Substitutions in a minibinder against a MerR family transcriptional regulator

The binder covers a largely helical surface of a MerR family transcriptional regulator from Actinomycetes, where tyrosines lie among arginines and other charged side chains.

Target sequence: MRIGELADRAGVSTRALRYYEEQLLLSPQRTSGGQRFYPEVAVDRVKLIQELYSAGLGSRLIAALLPAIDARSVGPELLDSLLQERARIETKTAQLQAASERLDVLIALALHPDTASCPPSLDPDRIGTRQDRTPAKGVGA

Starting binder, 66 residues: MSPGELLKEFIREHGTEREMRQARIMLAAGDELSERIAMEFLEFLKRDHAEELAEASGTGPRRRHR

Predicted starting complex, target first:
Amino acid sequence: MRIGELADRAGVSTRALRYYEEQLLLSPQRTSGGQRFYPEVAVDRVKLIQELYSAGLGSRLIAALLPAIDARSVGPELLDSLLQERARIETKTAQLQAASERLDVLIALALHPDTASCPPSLDPDRIGTRQDRTPAKGVGA
Amino acid sequence: MSPGELLKEFIREHGTEREMRQARIMLAAGDELSERIAMEFLEFLKRDHAEELAEASGTGPRRRHR
Repeated sequence: MRIGELADRAGVSTRALRYYEEQLLLSPQRTSGGQRFYPEVAVDRVKLIQELYSAGLGSRLIAALLPAIDARSVGPELLDSLLQERARIETKTAQLQAASERLDVLIALALHPDTASCPPSLDPDRIGTRQDRTPAKGVGA
Repeated sequence: MSPGELLKEFIREHGTEREMRQARIMLAAGDELSERIAMEFLEFLKRDHAEELAEASGTGPRRRHR
């Protein structure tokens, strides 16, 4: 198929496909007349490239990964890069999970405003008319 | 502005909705690497746009004598 048909079928622009070619992610075949064409599998290849970008992989790593998938062989340098990427994602996931758990506590307090865990400083009688000047115990807040 | 924001702004002004979707896919991870990818795509799109403007303004090559 020509580049316009590939673009339509994969849901991308022809400029994006030329960019993928420049990044060595997509390689057109040549006819005996030297015309550029793409096999049917190129549609799935473009969709795979998009999925790998959405997973946070860079063009260099994608370019190394695609031929390794085709060969069913991953060299030690590529494996190390994939392991580093997974470790980075795992760290971010743990951070987001911890943030979600903190929000769960706040949501629980909002749903049960009469909880005994409410700080005593929220008692209206103790707040009174005096301006609350937080002591500077190593924090200027 | 970040490279990703510059990319989206350029596509909004000179690009297509398909290219905007491509930019969102490239930026999905929201990290420094995604921003570098966005910068590279933006530089490519700027080159392509500059050639389109040159063709439209009639600054393309004159007939060749040689």

All structures and outcomes described here are computed predictions, and none has been measured experimentally. Each variant is built on and compared with the incumbent, the best design so far, initially the starting binder.

For glycine 15 to arginine, the predicted binding verdict is strongly unfavorable. The binder's Gly15 lies in a loop grazing the target's Arg15, and the variant cannot be placed reliably. Added bulk may be responsible, perhaps compounded by repulsion between the arginines.

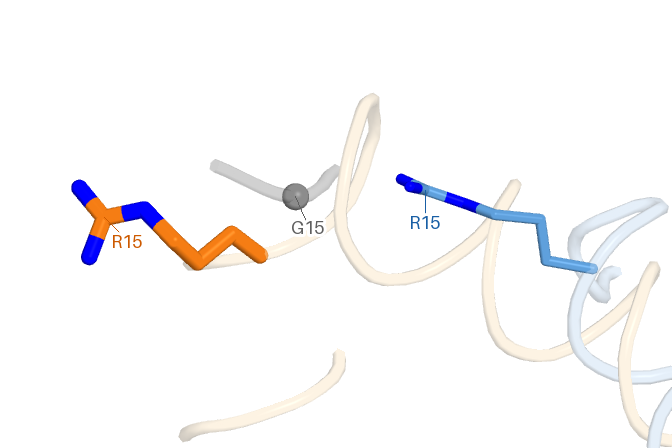
Glycine 15 (gray) to arginine (orange), overlaid on the earlier pose, with the target's Arg15 in blue. Here and below, any dashes link polar atoms that lie close in one sampled model; some don't hold up in repeat predictions, and the text doesn't count them.

The isoleucine 25 to lysine variant's predicted affinity sinks far below the incumbent's. Ile25, on the binder's second helix, rests against the target's Tyr53 and Ser54. Lysine yields no dependable complex, plausibly because a flexible, charged chain replaces a compact hydrophobic one.

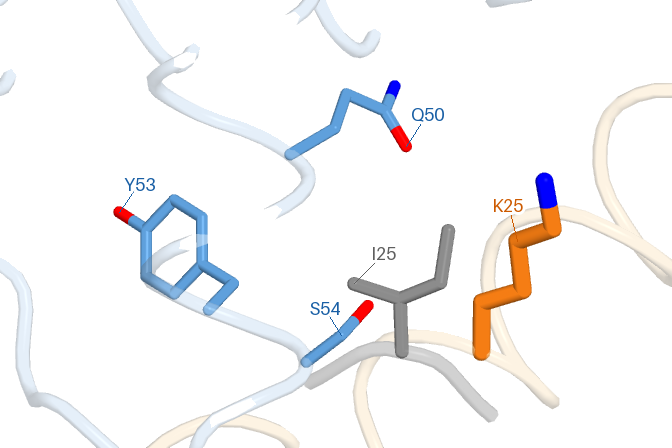
Isoleucine 25 to lysine, with the target's Gln50, Tyr53 and Ser54.

Modeling suggests that isoleucine 25 to threonine greatly loosens binding. The variant's position on the target is uncertain. Threonine keeps isoleucine's branching but is smaller and polar, so both replacements point to a need for nonpolar surface against the target's Tyr53.

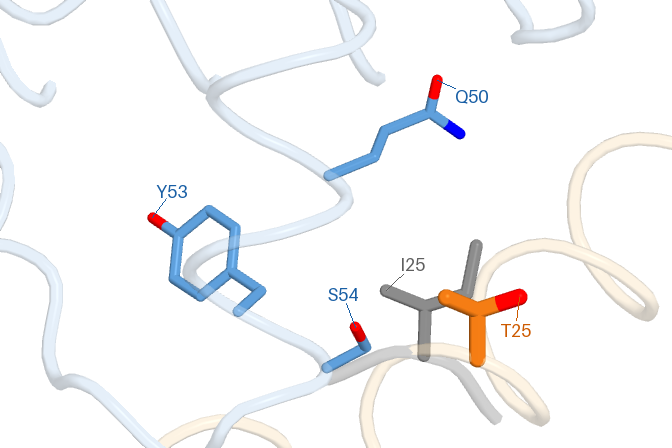
Isoleucine 25 to threonine, with the target's Gln50, Tyr53 and Ser54.

Glutamate 40 to tyrosine is expected to leave the binder holding much less tightly. Glu40, on its third helix, only brushes the target's Tyr19, Gln23 and Ser59, and no clear binding arrangement emerges with tyrosine. Such light contacts do not explain the loss.

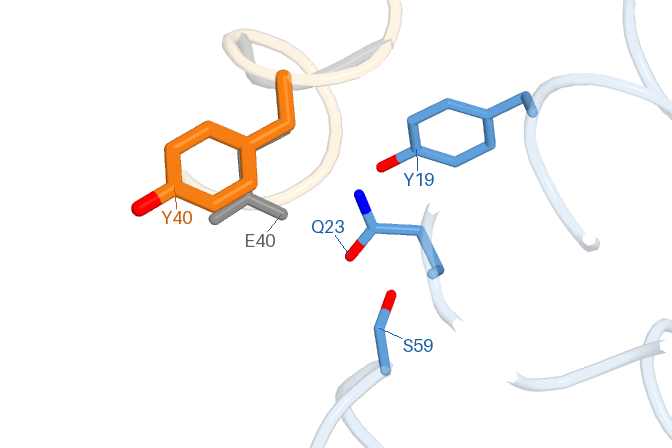
Glutamate 40 to tyrosine, overlaid on the earlier pose, with the target's Tyr19, Gln23 and Ser59.

For phenylalanine 44 to arginine, the computed effect on binding is strongly unfavorable. Phe44, on the binder's third helix, lies against the target's Arg15, Arg18, Tyr19 and Glu22. The variant has no trustworthy placement, perhaps because it loses the ring and brings positive charge between target arginines.

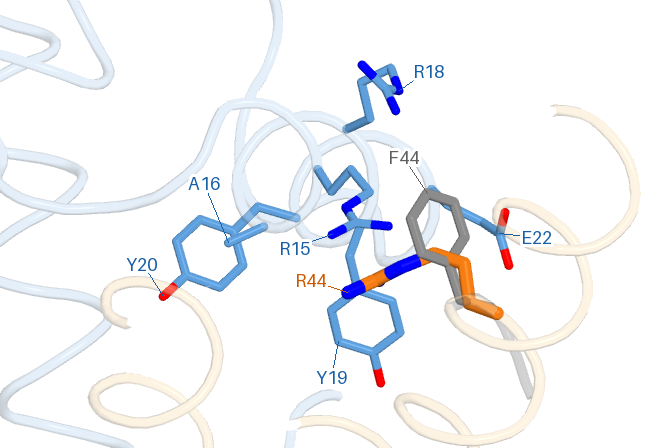
Phenylalanine 44 to arginine, overlaid on the earlier pose, with target residues including Arg15, Arg18, Tyr19 and Glu22.

The phenylalanine 44 to valine variant's predicted affinity falls far below the incumbent's. Its complex is also unresolved. Hydrophobicity alone seems insufficient here, as valine is probably too short to cover the surface that the ring spans.

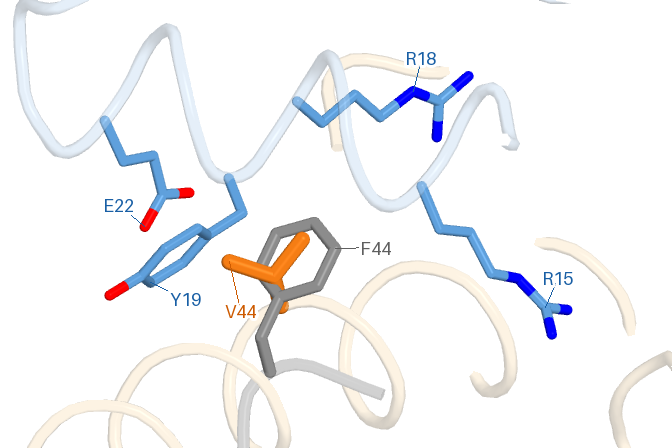
Phenylalanine 44 to valine, with the target's Arg15, Arg18, Tyr19 and Glu22.

Modeling suggests that aspartate 31 to tyrosine sharply weakens binding. Asp31, in the loop between the binder's second and third helices, forms a salt bridge with the target's Arg88. A neutral ring cannot preserve that pairing, which may be why the variant finds no convincing fit.

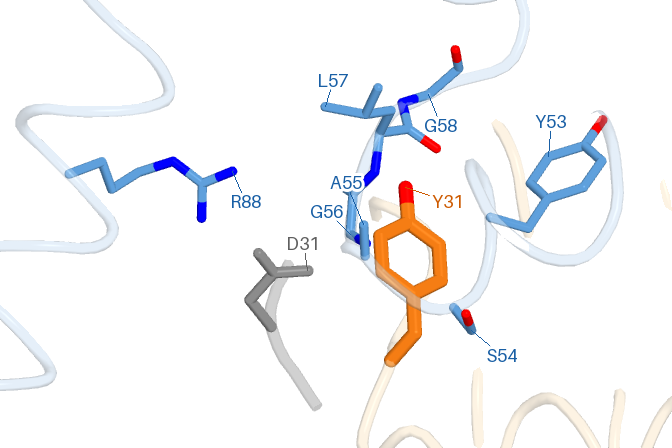
Aspartate 31 to tyrosine, overlaid on the earlier pose, with the target's Tyr53 through Gly58 and Arg88.

Glycine 15 to tryptophan is expected to leave binding much weaker. The glancing contact with the target's Arg15 gives way to an ill-defined complex. Since neutral tryptophan fares poorly like arginine, limited room or a loop shape that needs glycine is a likelier cause than charge alone.

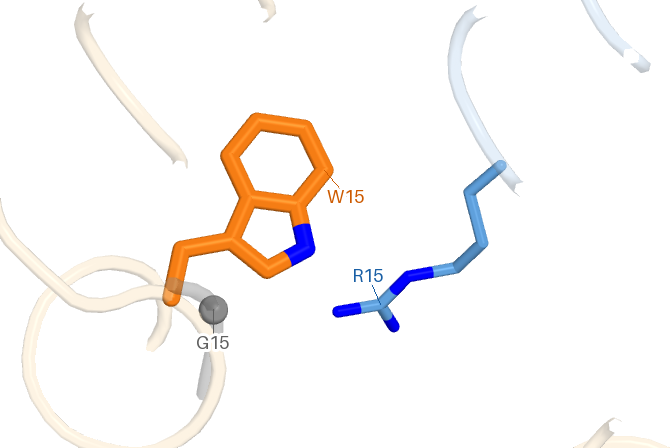
Glycine 15 to tryptophan, overlaid on the earlier pose, with the target's Arg15.

For leucine 33 to glutamine, the predicted binding verdict is strongly favorable. Leu33, on the binder's third helix, merely skims the target's Gly56 and Gly58, whereas glutamine hydrogen bonds to the target's Glu85 and Arg88 and leans against that arginine. An amide both donates and accepts hydrogen bonds, which likely suits these oppositely charged neighbors. This variant becomes the incumbent.

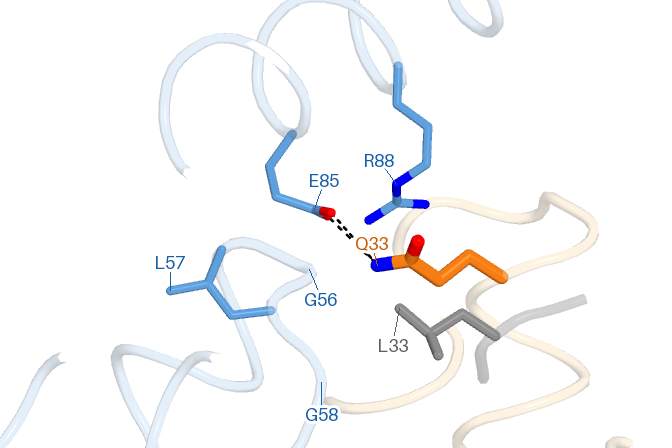
Leucine 33 to glutamine, with the target's Gly56 through Gly58, Glu85 and Arg88.

The phenylalanine 41 to leucine variant's computed affinity drops far below the new incumbent's. Both side chains meet the target's Tyr19 from the binder's third helix. Elsewhere, the binder's Gln22 trades its hydrogen bond and packing with the target's Tyr20 for contact with target Val12, and the binder's Gly30 loses a backbone hydrogen bond to target Lys92. The aromatic ring may therefore help seat the wider interface.

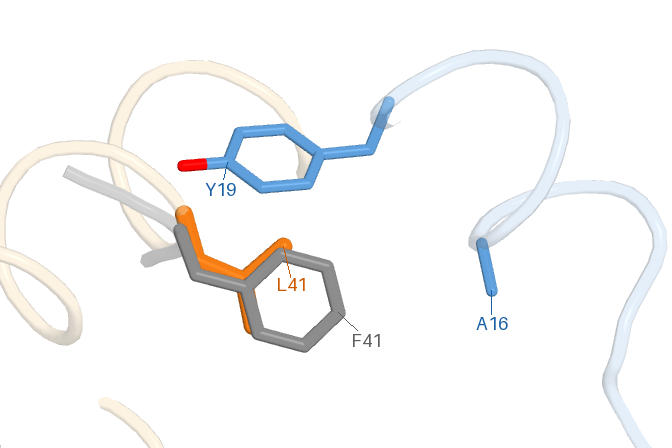
Phenylalanine 41 to leucine, with the target's Ala16 and Tyr19.

The modeled complex suggests that alanine 29 to valine tightens binding. Ala29, in a binder loop, hardly reaches the target's Arg88, Ile89 and Lys92. Valine settles against that lysine, plausibly using its hydrocarbon stem as a nonpolar surface. The binder's Glu40 also gains a salt bridge to target Arg60, and its His65 gains hydrogen bonds to target Arg36. Val29 joins Gln33 in the incumbent.

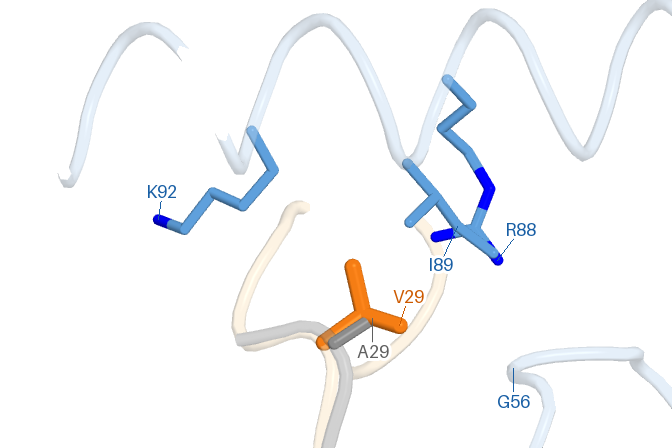
Alanine 29 to valine, with the target's Gly56, Arg88, Ile89 and Lys92.

Valine 29 to lysine is expected to leave the binder attached much less tightly. Lysine exchanges packing against the target's Lys92 for a hydrogen bond to its Gly56 backbone and a salt bridge to its Glu85, but puts positive charge near target Arg88. The binder also loses the links from its Asp31 to Arg88 and from its Gly30 to Lys92. Repulsion and disturbed loop contacts probably outweigh the new bonds.

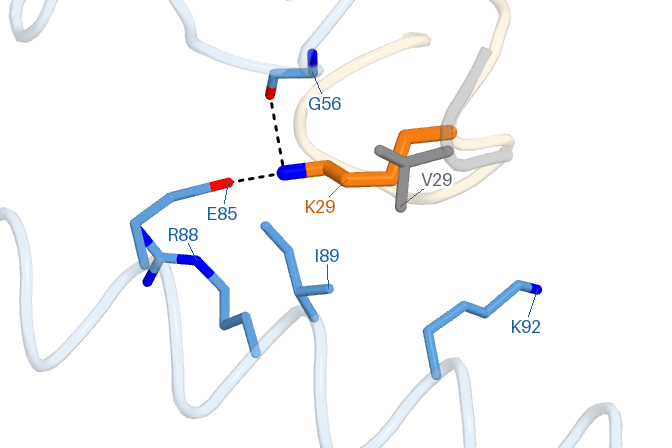
Valine 29 to lysine, with the target's Gly56, Glu85, Arg88, Ile89 and Lys92.

For arginine 66 to tyrosine, the predicted binding verdict is neutral. The binder's last residue goes from faint contact with the target's Gln35 to resting on target Arg18, while binder His65 loses its side-chain hydrogen bond and packing with target Arg36. Gain and loss may cancel, and the incumbent stands.

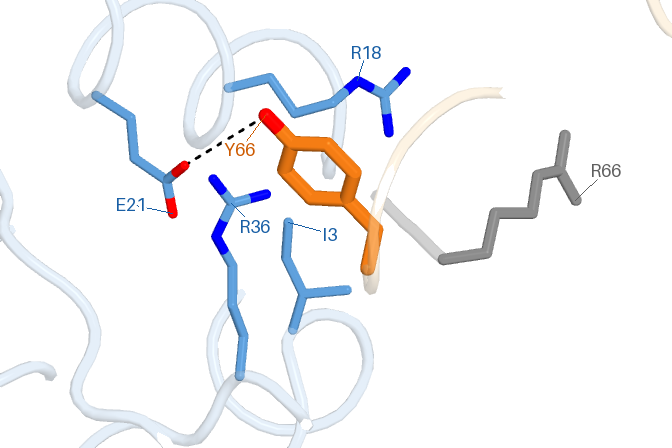
Arginine 66 to tyrosine, with the target's Ile3, Arg18, Glu21 and Arg36.

The serine 34 to tyrosine variant's predicted affinity sinks far below the incumbent's. Ser34, on the binder's third helix, just reaches the target's Arg88, and the variant cannot be positioned with confidence. A large ring may crowd the region where the binder's Asp31 and Gln33 engage that arginine.

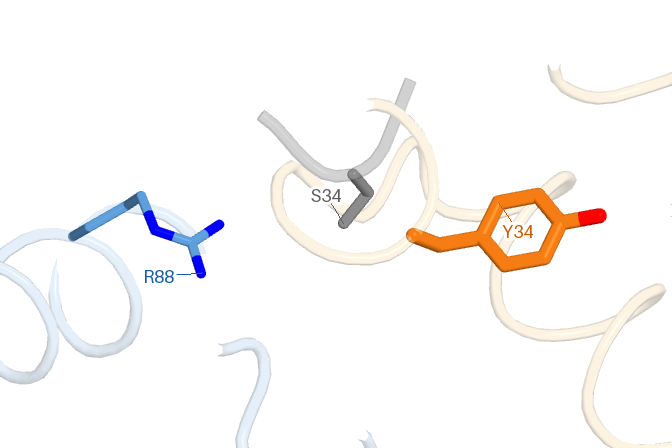
Serine 34 to tyrosine, overlaid on the earlier pose, with the target's Arg88.

The modeled complex suggests that glutamate 19 to aspartate leaves binding essentially unchanged. On the binder's second helix, the shorter acid stops packing against the target's Ser13 and Arg15 but keeps its hydrogen bond to the former and salt bridge to the latter. These apparently suffice, although salt bridges from the binder's Glu40 to target Arg60, and from its Asp48 and Glu52 to target Arg15, disappear. The incumbent keeps glutamate.

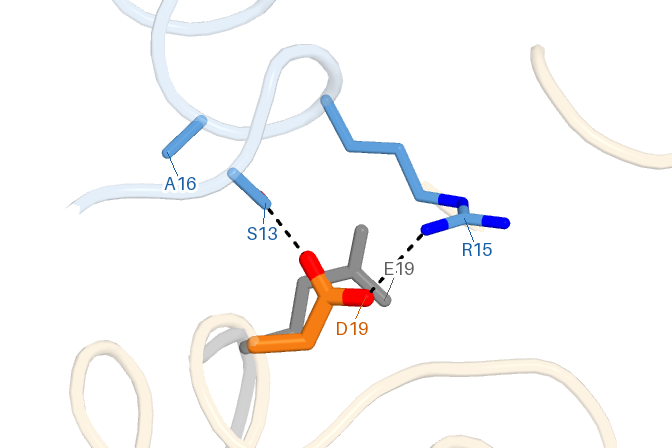
Glutamate 19 to aspartate, with the target's Ser13, Arg15 and Ala16.

Arginine 63 to proline is expected to leave the binder holding about as tightly. Arg63, in the binder's tail, lies near the like-charged target Arg18, whereas proline makes no lasting contact. Any relief of repulsion may be offset by losing the binder's Glu40 salt bridge to target Arg60 and a hydrogen bond from its His65 to target Arg36. The substitution is not carried forward.

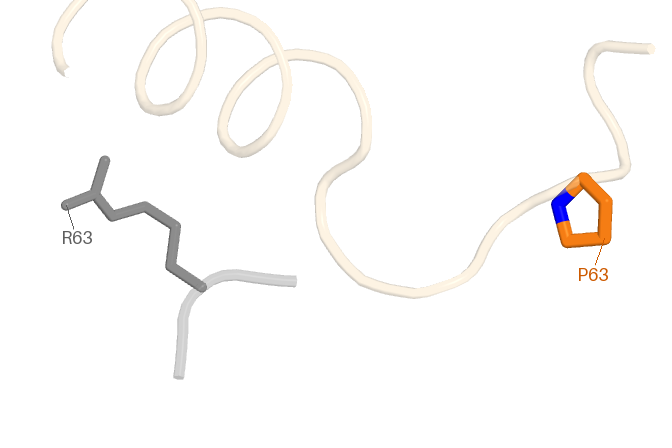
Arginine 63 to proline, with the earlier binder overlaid on the new pose and no target residue close enough to draw.

The best design overall combines leucine 33 to glutamine with alanine 29 to valine. It is predicted to bind far better than the starting binder, through a confidently modeled interface.

Final binder: MSPGELLKEFIREHGTEREMRQARIMLAVGDEQSERIAMEFLEFLKRDHAEELAEASGTGPRRRHR

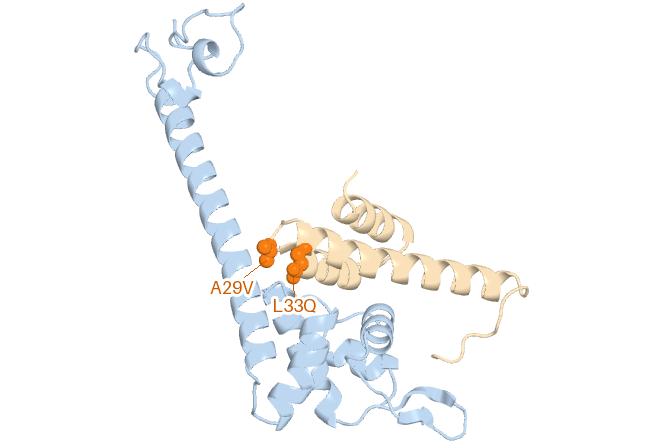
The final complex, with the target pale blue, the binder pale orange and the binder's substituted Val29 and Gln33 as orange spheres.

Against this target, the predictions favor a nonpolar center surrounded by matched polar groups. In the binder, that means hydrophobic Ile25 against target Tyr53, and aromatic Phe41 and Phe44 against target Tyr19. Facing the target's Glu85, Arg88 and Lys92, they favor a compact hydrophobic side chain at binder position 29, an acid at 31 and an amide at 33. Either acid serves at binder position 19, and the tail substitutions at 63 and 66 make little difference. They disfavor bulky replacements for the binder's Gly15 and Ser34, tyrosine in place of its Asp31 or Glu40, smaller side chains at 25, 41 and 44, and positive charge at 25, 29 or 44.